Researcher: A tryptophan at the very end of the chain marks this site on the target, an acetyltransferase (GNAT) domain-containing protein from Marinilabiliaceae. The binder is a 93-residue minibinder.

The target sequence is MKITYVKNKDIDRDRYDHCLKKSFNANVFAYSWYLDTVCEDWDLLIEGKYETLCPLPIKKWMGLTLVKQPPLVPYLGVYSTKHLTPEKVSLFLKAIPYNNIKLTLNHFNQLNTSFRKTTKKIAALDLIASYEKILDRYTPKGKKLLSQNDGTFVMRSIRSDEYISFLRQIQGRKITYYTQLSRIMNFALRYKSAGIYSVYSPRNELIGAIFLIKTNNRLYVIDCIENEEGKKRFAIFRAVNHILQTNCESNLTLEIPFNCASLTPLISFDFHQCLNFKKSVLW

The starting binder is SQIEELIKYFQELMELAAQLAEAVMRNGFSLAEFIYRMMVALAMAMDEDDLDDDEDDEDDAKYFKNPEIKELYLRFRKTFKKFMKLYYKILNQ

The predicted pose of the binder on its target:
Amino acid sequence: MKITYVKNKDIDRDRYDHCLKKSFNANVFAYSWYLDTVCEDWDLLIEGKYETLCPLPIKKWMGLTLVKQPPLVPYLGVYSTKHLTPEKVSLFLKAIPYNNIKLTLNHFNQLNTSFRKTTKKIAALDLIASYEKILDRYTPKGKKLLSQNDGTFVMRSIRSDEYISFLRQIQGRKITYYTQLSRIMNFALRYKSAGIYSVYSPRNELIGAIFLIKTNNRLYVIDCIENEEGKKRFAIFRAVNHILQTNCESNLTLEIPFNCASLTPLISFDFHQCLNFKKSVLW
Amino acid sequence: SQIEELIKYFQELMELAAQLAEAVMRNGFSLAEFIYRMMVALAMAMDEDDLDDDEDDEDDAKYFKNPEIKELYLRFRKTFKKFMKLYYKILNQ
């Protein structure tokens, strides 16, 4: 098995994305359009004619070069049209020609025992069942909130610029985060299956929102936000409930790869275990 | 004020960095090696997703064999995260 390093300019993006789409562990974050949007730079390790892929996000900071995922990429790793053994994944990671690495691997990637292991938990929920069956996953508190009608309602009524404006009022983030999120939203809303769900108070004021991308039989919650009134009215929970209600009985998995702390007391998610891989100089 | 609190965190970071540099040198590491390692640690911790990941902090701490260096590193990293969170909040006002 020979692993080849491919610089960004030499990546055949059509072949990369074609092979990625056919990979059993494909996800939205690994597509070239997504990485081109959020990474300062990225290179690629491959086996064969793009049969196994390992995208490498590159970050340069104060003379250092790091292999590190940017904020809008919750995991990456090794993707293949064929079976991935722990040994094969480990060989790809050892082939990375940099000394400073911080990666979270997709939950299909396993490592052999020679690597240090910690994990990141990614919330997920399978949507194949009826809505009534999905409700069995709600906690007693979640079911109680669902029965309470306070006049809060969910729509699909805002554009990406309105989402970003709302987000900036509530969260402190780097300017690059807002720019990159805006670019993802604009591209996905125009060319992909994506949507924004907005949540309103009884006074018709925006109090929360969720941005989703649908690909490869998954619904990815890329970003979500609620203001203080939204927290009091459980806006994100109500938006997720609406999403579950409208997407049940389908071959989809909802994935919430970022912070879901407001939801875990209300809905019992499954958790995918994503291995962290870290290599750096130690004290 | 928020500005005063930001300055307080910055001053604490400078003090912790000095204490950490002294501890590293007492234990036989060079200043150049210290600077390199600190730059890597900061680069690894700068993104917004990293600011809320307490598990990553504990994971990094496991690699430090010297208890004094470990404690100073953890205090530095926690203060750095507080500084960055406040800094981003101010930028968006």
């Amino acid at each position: 098995m020979k692993i080849t390093y491919v610089k960004n300019k030499d990546i055949d993006r059509d072949r990369y994305d074609h092979c990625l789409k056919k990979s059993f562990n494909a996800n939205v974050f690994a597509y070239s359009w997504y990485l081109d949007t959020v990474c300062e730079d990225w290179d690629l390790l491959i086996e064969g004619k793009y049969e196994t892929l390992c995208p490498l996000p590159i970050k340069k900071w104060m003379g250092l070069t790091l292999v590190k995922q940017p904020p809008l990429v919750p995991y990456l790793g090794v993707y293949s049209t064929k079976h991935l053994t722990p040994e094969k994944v480990s060989l790809f990671l050892k082939a990375i020609p940099y000394n400073n690495i911080k990666l979270t691997l997709n939950h299909f990637n396993q490592l052999n025992t020679s690597f240090r292991k910690t994990t990141k938990k990614i919330a997920a929920l399978d949507l194949i069942a009826s809505y009534e069956k999905i409700l069995d996953r709600y906690t007693p508190k979640g079911k109680k909130l669902l029965s309470q009608n306070d006049g809060t309602f969910v729509m699909r009524s805002i554009r990406s610029d309105e989402y970003i404006s709302f987000l900036r009022q509530i969260q402190g983030r780097k300017i690059t985060y807002y720019t990159q999120l805006s670019r993802i939203m604009n591209f996905a809303l125009r060319y992909k299956s994506a949507g924004i769900y907005s949540v309103y108070s009884p006074r018709n004021e925006l109090i929360g929102a969720i941005f989703l991308i649908k690909t490869n039989n998954r619904l990815y919650v890329i970003d979500c936000i609620e203001n203080e009134e939204g927290k009091k009215r459980f806006a994100i929970f109500r938006a997720v409930n609406h999403i579950l209600q409208t997407n049940c009985e389908s071959n989809l998995t909802l994935e919430i790869p970022f912070n879901c702390a407001s939801l875990t007391p209300l809905i019992s998610f499954d958790f995918h275990q994503c291995l962290n891989f870290k290599k750096s100089v130690l004290w | 004020s928020q500005i005063e609190e930001l300055i307080k965190y910055f001053q604490e970071l400078m003090e912790l960095a000095a204490q950490l540099a002294e501890a590293v040198m007492r234990n036989g590491f060079s200043l150049a090696e210290f600077i390199y390692r600190m730059m890597v640690a900061l680069a690894m911790a700068m993104d917004e997703d990293d600011l809320d990941d307490d598990e990553d902090d504990e994971d990094d701490a496991k690699y430090f064999k010297n208890p004094e260096i470990k404690e100073l590193y953890l205090r530095f990293r926690k203060t750095f995260k507080k500084f960055m969170k406040l800094y981003y909040k101010i930028l968006n006002q």

How does it sit?

Modeller: The structures and binding effects are all computed estimates that only experiments could confirm. The binder's second helix lies across the target's Trp61, Leu64 and Leu66, while several hydrophobic side chains gather around that terminal Trp283. An acidic stretch of the binder faces target lysines and arginines, and its last helix reaches the target loop around Arg173. Each round is compared with the working design, the best so far.

Researcher: Consider mutating the binder's alanine 43 to valine, glutamate 55 to arginine and phenylalanine 64 to leucine. Does that raise, lower or preserve binding?

Modeller: It lowers predicted binding, and no reliable pose emerges. Ala43 rests against the target's Trp61 and Leu66, where branched valine may fit poorly. Phe64 touches the target's Trp283, while Glu55 only grazes the target. Any of these mutations could be responsible.

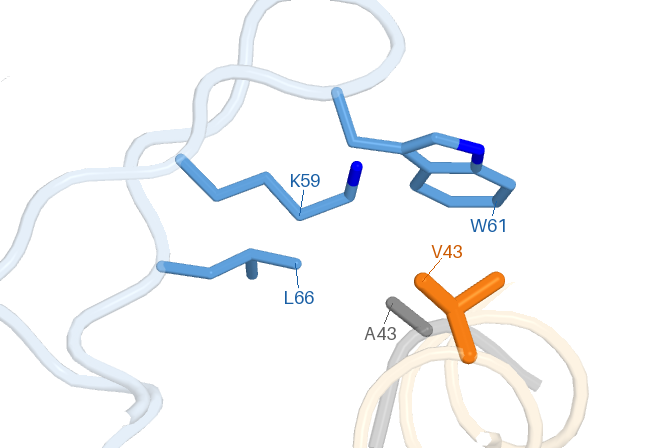
Alanine 43 to valine beside the target's Lys59, Trp61 and Leu66, with the old side chain gray, the new one orange and target residues blue. Each close-up shows one of several predicted models, with close polar atoms joined by dashes; some don't hold up in repeat predictions, and the text doesn't count them.

Researcher: If the binder carried methionine 44 to aspartate, would binding get stronger?

Modeller: No, it is predicted to weaken, with no dependable placement. Met44 lies against the target's Leu66, Asn100, Ile101 and Lys102, and its backbone hydrogen-bonds to Lys102. Short, charged aspartate probably cannot replace that greasy packing, even with a lysine nearby.

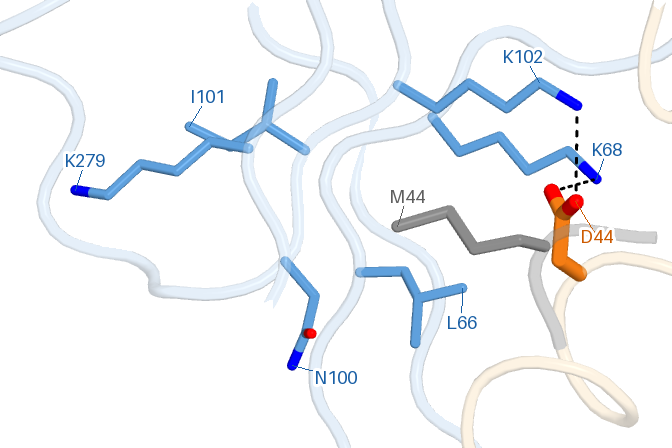
Methionine 44 to aspartate among the target's Leu66, Asn100, Ile101 and Lys102.

Researcher: Is binding better after alanine 43 to glutamate and tyrosine 88 to tryptophan, or not?

Modeller: It is predicted to be far worse, and the pose is uncertain. Glutamate may bury a charge against the target's Trp61 and Leu66. Tryptophan may crowd the target's Gly172, Arg173 and Lys174, where Tyr88 sits. Their effects cannot be separated.

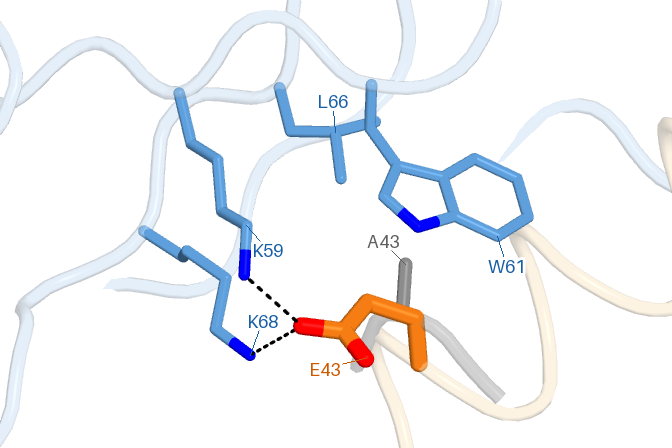
Alanine 43 to glutamate near the target's Lys59, Trp61, Leu66 and Lys68.

Researcher: Take arginine 37 to tyrosine, leucine 42 to lysine and tyrosine 88 to aspartate. Does binding rise, fall or hold?

Modeller: It falls in the prediction, again without a trustworthy pose. Arg37 runs along the target's Val281, Leu282 and Trp283, Leu42 just brushes its Trp61, and Tyr88 covers its Arg173 loop. Changing the packing at both ends of the site may be costly, as may adding lysine near so positive a surface.

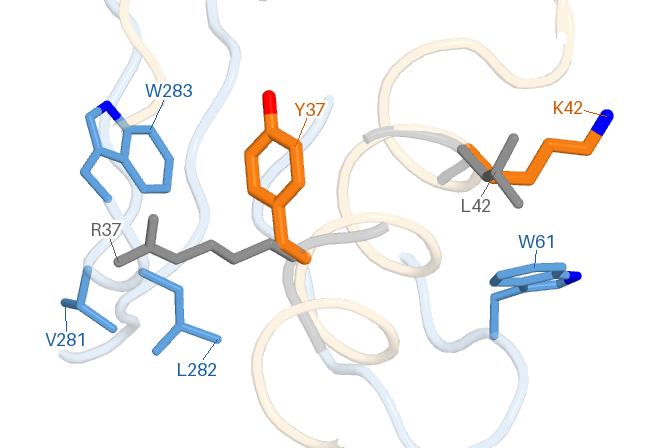
Arginine 37 to tyrosine and leucine 42 to lysine, with the target's Trp61, Val281, Leu282 and Trp283.

Researcher: Would aspartate 47 to asparagine, glutamate 48 to aspartate and aspartate 50 to glutamate strengthen binding?

Modeller: No, modelled binding weakens greatly, and the binder finds no convincing position. Asp47 forms salt bridges with the target's Lys59, Lys68 and Lys174, which neutral asparagine cannot do. The other mutations keep their charge but change its reach: Glu48 meets the target's Arg173 and Lys174, and Asp50 its Lys68 and Lys102. The lost charge is a plausible but unproven cause.

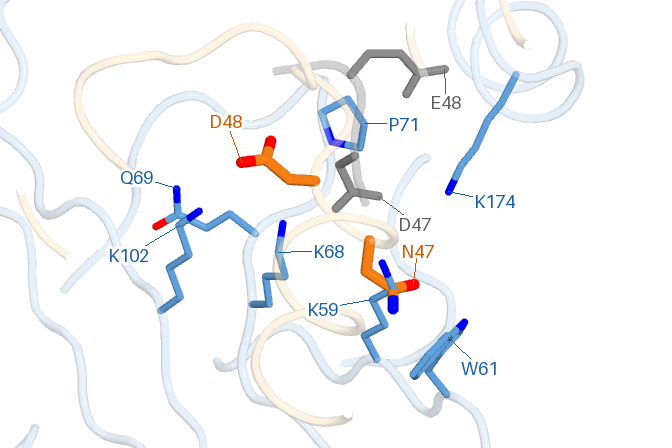
Aspartate 47 to asparagine and glutamate 48 to aspartate, laid onto the earlier pose near the target's Lys59, Lys68 and Lys174.

Researcher: Is binding better after glutamate 48 to aspartate alone?

Modeller: Better, yes, by prediction, and this becomes the working design. The contacts hardly explain it. Glu48 packs against the target's Arg173 and Lys174 and hydrogen-bonds to the Lys174 backbone, whereas Asp48 holds no consistent contact here. An unfavorable approach of the binder's Arg77 to the target's Lys102 does disappear. The previous round's loss therefore probably involves position 47 or 50.

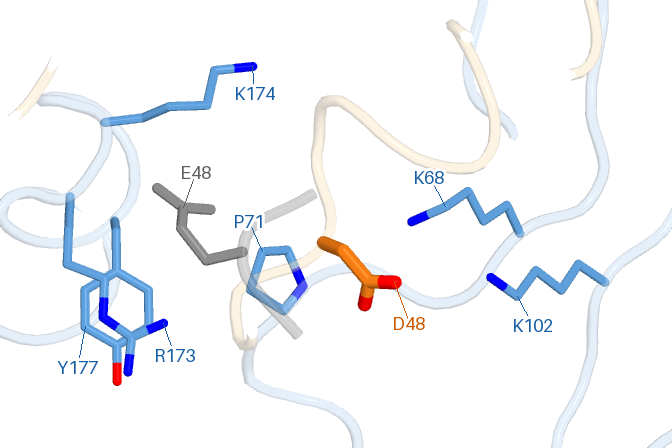
Glutamate 48 to aspartate near the target's Arg173 and Lys174.

Researcher: Consider leucine 42 to tyrosine, aspartate 47 to alanine and phenylalanine 64 to methionine. What happens to binding?

Modeller: The computed binding drops sharply, leaving no reliable pose. Alanine cannot keep Asp47's salt bridges to the target's Lys59 and Lys174. Leu42 has no regular partner, but Phe64 contacts the target's Trp283. Both variants that neutralize position 47 fare very poorly, suggesting its charge matters, though neither isolates it.

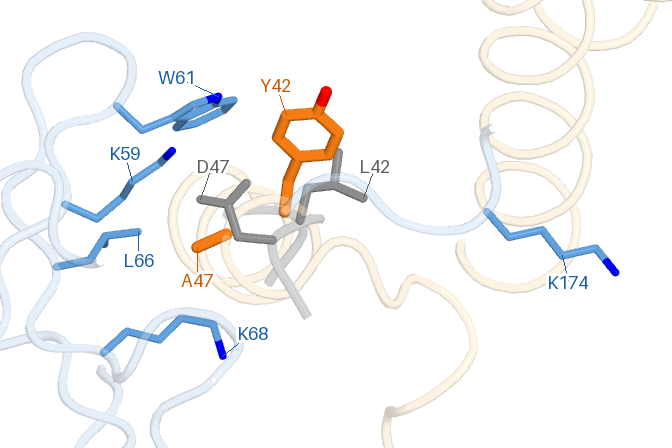
Aspartate 47 to alanine and leucine 42 to tyrosine, with the target's Lys59, Trp61, Lys68 and Lys174.

Researcher: If the binder carried only phenylalanine 64 to methionine, would it bind more strongly?

Modeller: No, it is expected to bind more weakly. Phe64 packs on the target's Trp283 and shares a backbone hydrogen bond with it, while Met64 makes no lasting contact. The pose shifts, and the binder's Phe34 leaves Trp283 as its Met39 leaves the target's Trp61. In this setting, the ring may help hold the target's tail.

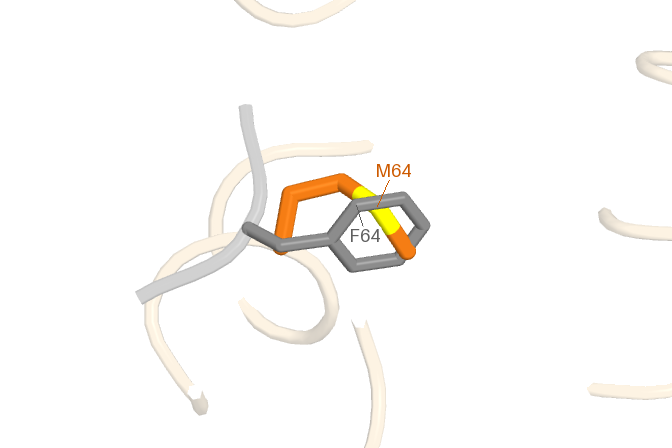
Phenylalanine 64 to methionine, with the old binder laid onto the new pose and no target residue close enough to draw.

Researcher: Is binding better after arginine 37 to tryptophan, alanine 43 to leucine and aspartate 59 to threonine?

Modeller: No, the prediction is worse, and the binder moves. Trp37 lies against the target's Leu282 and Trp283 but lacks arginine's hydrogen bond to the Val281 backbone. Leu43 touches more of the target, adding Leu66, yet loses the backbone hydrogen bond to Lys59. Thr59 gives up the target's Thr118. The extra bulk may displace the helix.

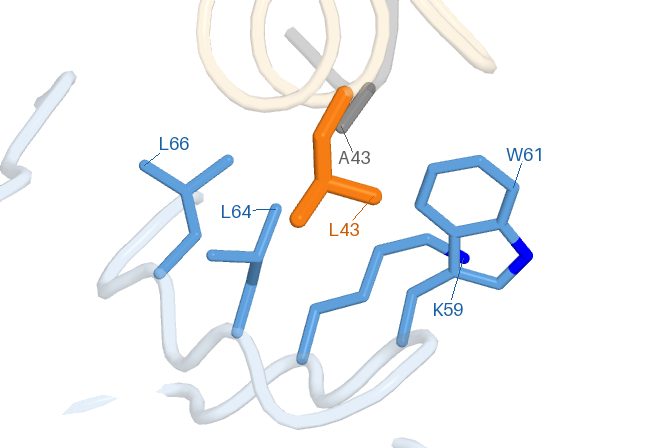
Alanine 43 to leucine against the target's Lys59, Trp61, Leu64 and Leu66.

Researcher: Take arginine 37 to glutamate with tyrosine 63 to arginine. Do they raise, lower or preserve binding?

Modeller: They raise predicted binding, and both enter the working design. Glu37 hydrogen-bonds to the target's Ser280 and to the backbone of Val281 and Leu282. Position 63 trades packing on the target's Arg116 and Leu282 for a hydrogen bond to Ser280 and contact with Trp283. A tail with exposed backbone plausibly suits these polar partners, though neither mutation can claim the gain alone.

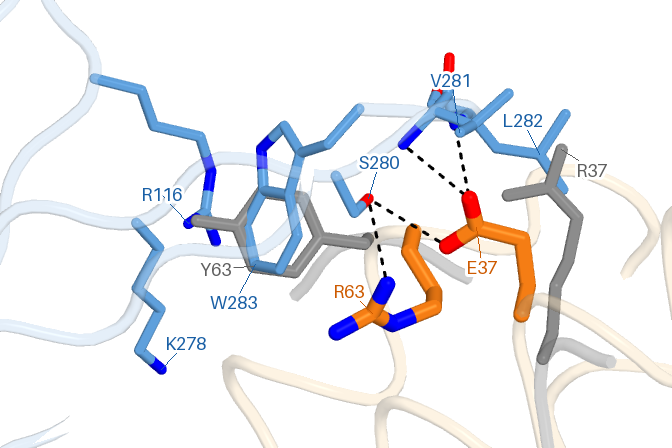
Arginine 37 to glutamate and tyrosine 63 to arginine along the target's Ser280, Val281, Leu282 and Trp283.

Researcher: With tyrosine 36 to tryptophan, arginine 63 to leucine and asparagine 92 to leucine, would binding strengthen?

Modeller: No, it would be much weaker in the model. Each mutation removes a hydrogen bond to the target: Tyr36 to Asn100, Arg63 to Ser280, and Asn92 to the Arg173 backbone. Trp36 still packs on the target's Leu64, and Leu92 on its Tyr178, but Leu63 loses contact. Hydrophobic packing seems a poor substitute for these bonds.

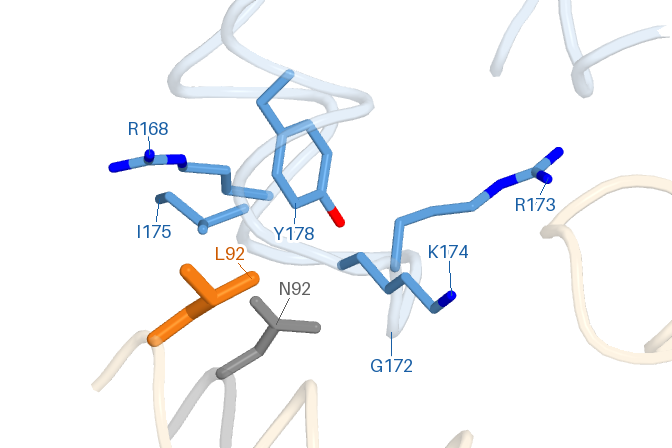
Asparagine 92 to leucine beside the target's Gly172, Arg173 and Tyr178.

Researcher: Is phenylalanine 64 to methionine better on the present working design, or not?

Modeller: It's worse, as computed. Phe64 now only skims the target's Leu282, and Met64 actually reaches Trp283. However, the binder's Glu37 loses its packing and hydrogen bond with the target's Val281, so the new contact may come at a neighbor's expense.

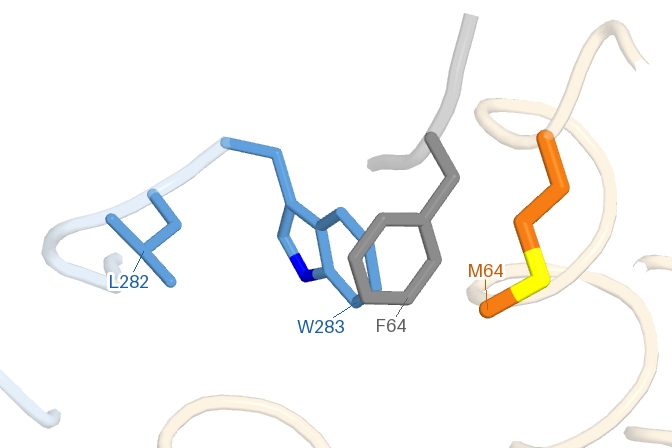
Phenylalanine 64 to methionine beside the target's Leu282 and Trp283.

Researcher: Consider tyrosine 36 to arginine, methionine 46 to glutamine and aspartate 56 to glutamate. Which way does binding go?

Modeller: Far down, in the prediction. Arg36 loses Tyr36's hold on the target's Leu64, Val281 and Asn100. Gln46 exchanges packing on the target's Trp61 for hydrogen bonds to Lys59 and Lys68. Glu56 keeps the salt bridge to the target's Lys102 but loses Lys278, so equal charge need not mean equal contacts. The blame cannot be divided.

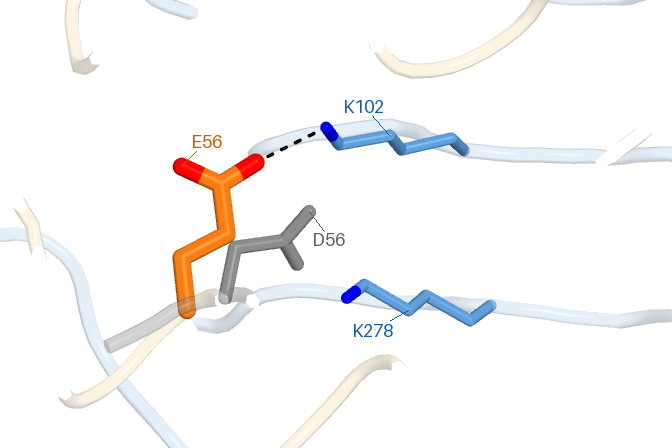
Aspartate 56 to glutamate with the target's Lys102 and Lys278.

Researcher: If the binder carried alanine 43 to serine and aspartate 49 to serine, would it bind more tightly?

Modeller: No, predicted binding weakens. Ser43 still touches the target's Trp61, and Ser49 packs on its Pro71, which Asp49 only grazes. These contacts offer little explanation. A hydroxyl may suit that hydrophobic spot poorly, or the lost negative charge may matter.

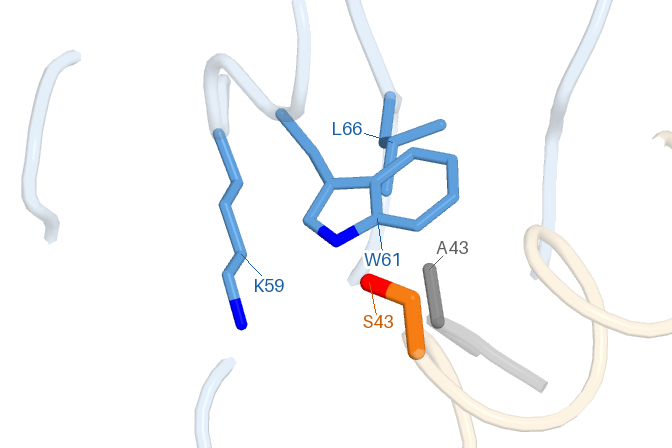
Alanine 43 to serine near the target's Lys59, Trp61 and Leu66.

Researcher: Is binding better after glutamine 11 to glutamate, glutamate 37 to arginine and phenylalanine 64 to methionine?

Modeller: Better, yes, in the model, and all three carry forward. Position 11 stays off the target. Arg37 gives up some of glutamate's hydrogen bonds but keeps the one to the target's Leu282 backbone, and packs from Val281 to Trp283. Met64 contacts Leu282 and Trp283, and the binder's Leu20, Val24 and Phe29 close around that tryptophan. Since Met64 alone scores worse both times, its value seems to depend on its company, perhaps arginines at both 37 and 63.

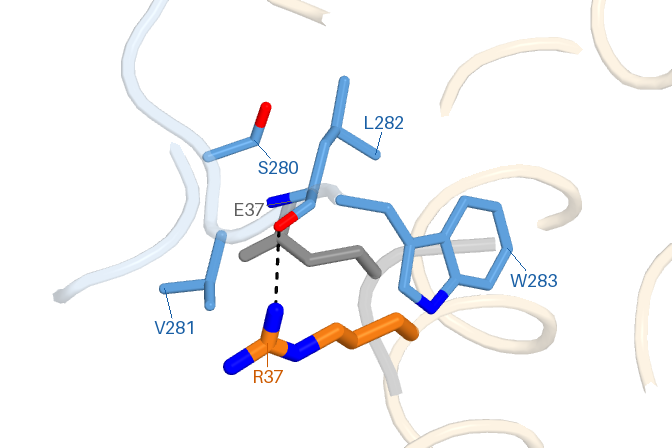
Glutamate 37 to arginine along the target's Ser280, Val281, Leu282 and Trp283.

Researcher: Take methionine 14 to isoleucine, alanine 45 to glycine and aspartate 59 to glutamate. Does binding rise, fall or hold?

Modeller: It is predicted to rise, and the working design takes all three. Positions 14 and 45 have no regular target contact before or after. The longer Glu59 keeps the target's Thr118 and reaches Arg116, which also gains a salt bridge from the binder's Asp60. The binder's Arg63 and Arg77 no longer crowd the target's Lys278. Better charge matching is plausible, though the other mutations could act through the fold.

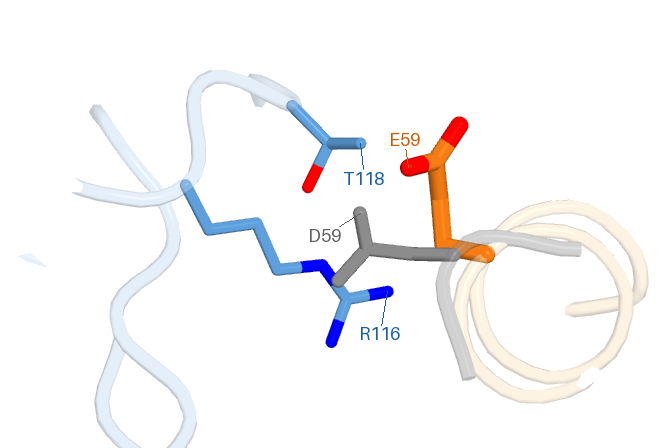
Aspartate 59 to glutamate beside the target's Arg116 and Thr118.

Researcher: Would leucine 20 to glutamate make binding stronger?

Modeller: No, it is predicted to be far weaker, with no credible pose. Leu20 packs against the target's Trp283. A charge there probably disrupts the hydrophobic pocket around the ring, or the binder's own core.

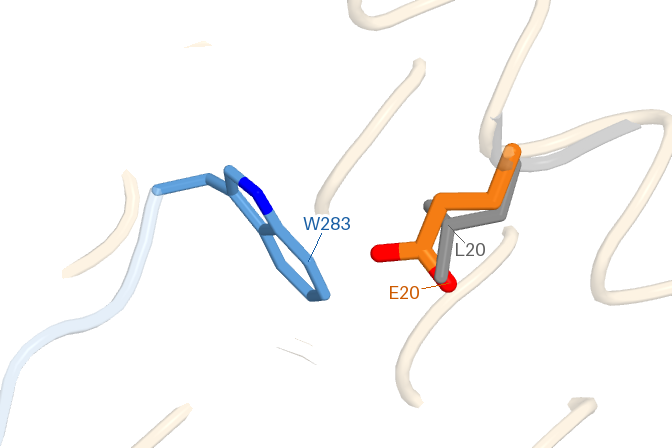
Leucine 20 to glutamate, laid onto the earlier pose beside the target's Trp283.

Researcher: Which design comes out best overall?

Modeller: The one that adds Ile14, Gly45 and Glu59, retaining Glu11, Asp48, Arg63 and Met64 from earlier rounds. Its predicted binding is far better than the start's, and its interface is modelled with confidence.

Its sequence is SQIEELIKYFEELIELAAQLAEAVMRNGFSLAEFIYRMMVALAMGMDDDDLDDDEDDEEDAKRMKNPEIKELYLRFRKTFKKFMKLYYKILNQ

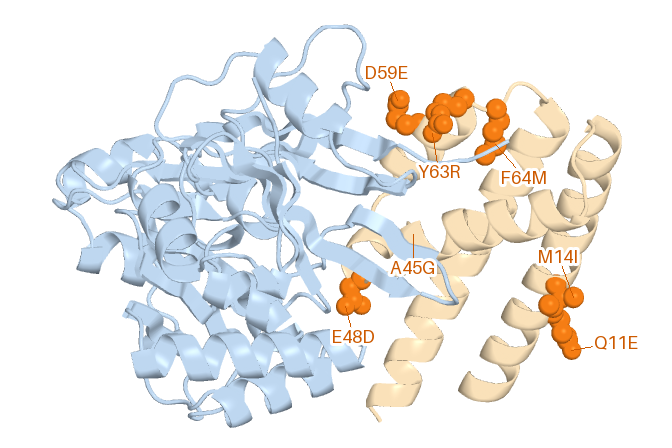
The whole final complex, with the target pale blue, the binder pale orange and side chains that differ from the start as orange spheres.

Researcher: What does this target want from a binder?

Modeller: The predictions favor a hydrophobic pocket for the target's Trp283, lined by the binder's Leu20, Val24, Phe29, Phe34, Met38, Met64 and Tyr73, with Arg37 and Arg63 hydrogen-bonding to the neighboring target backbone. Across the target's Trp61, Leu64 and Leu66, they favor nonpolar binder residues at 39, 40 and 44, a small alanine at 43, and Tyr36, which also bonds to the target's Asn100.

For the target's lysines and arginines, they favor acids at binder positions 47, 50, 56, 59 and 60, and the shorter aspartate at 48. The binder's Tyr88 and Asn92 hold the target's Arg173 loop.

They argue most directly against acidic replacements at binder positions 20 and 44. Less certainly, because those mutations come in groups, they disfavor neutralizing Asp47, replacing Ala43, and trading hydrogen bonds for hydrophobic bulk. Position 64 is best judged together with its neighbors.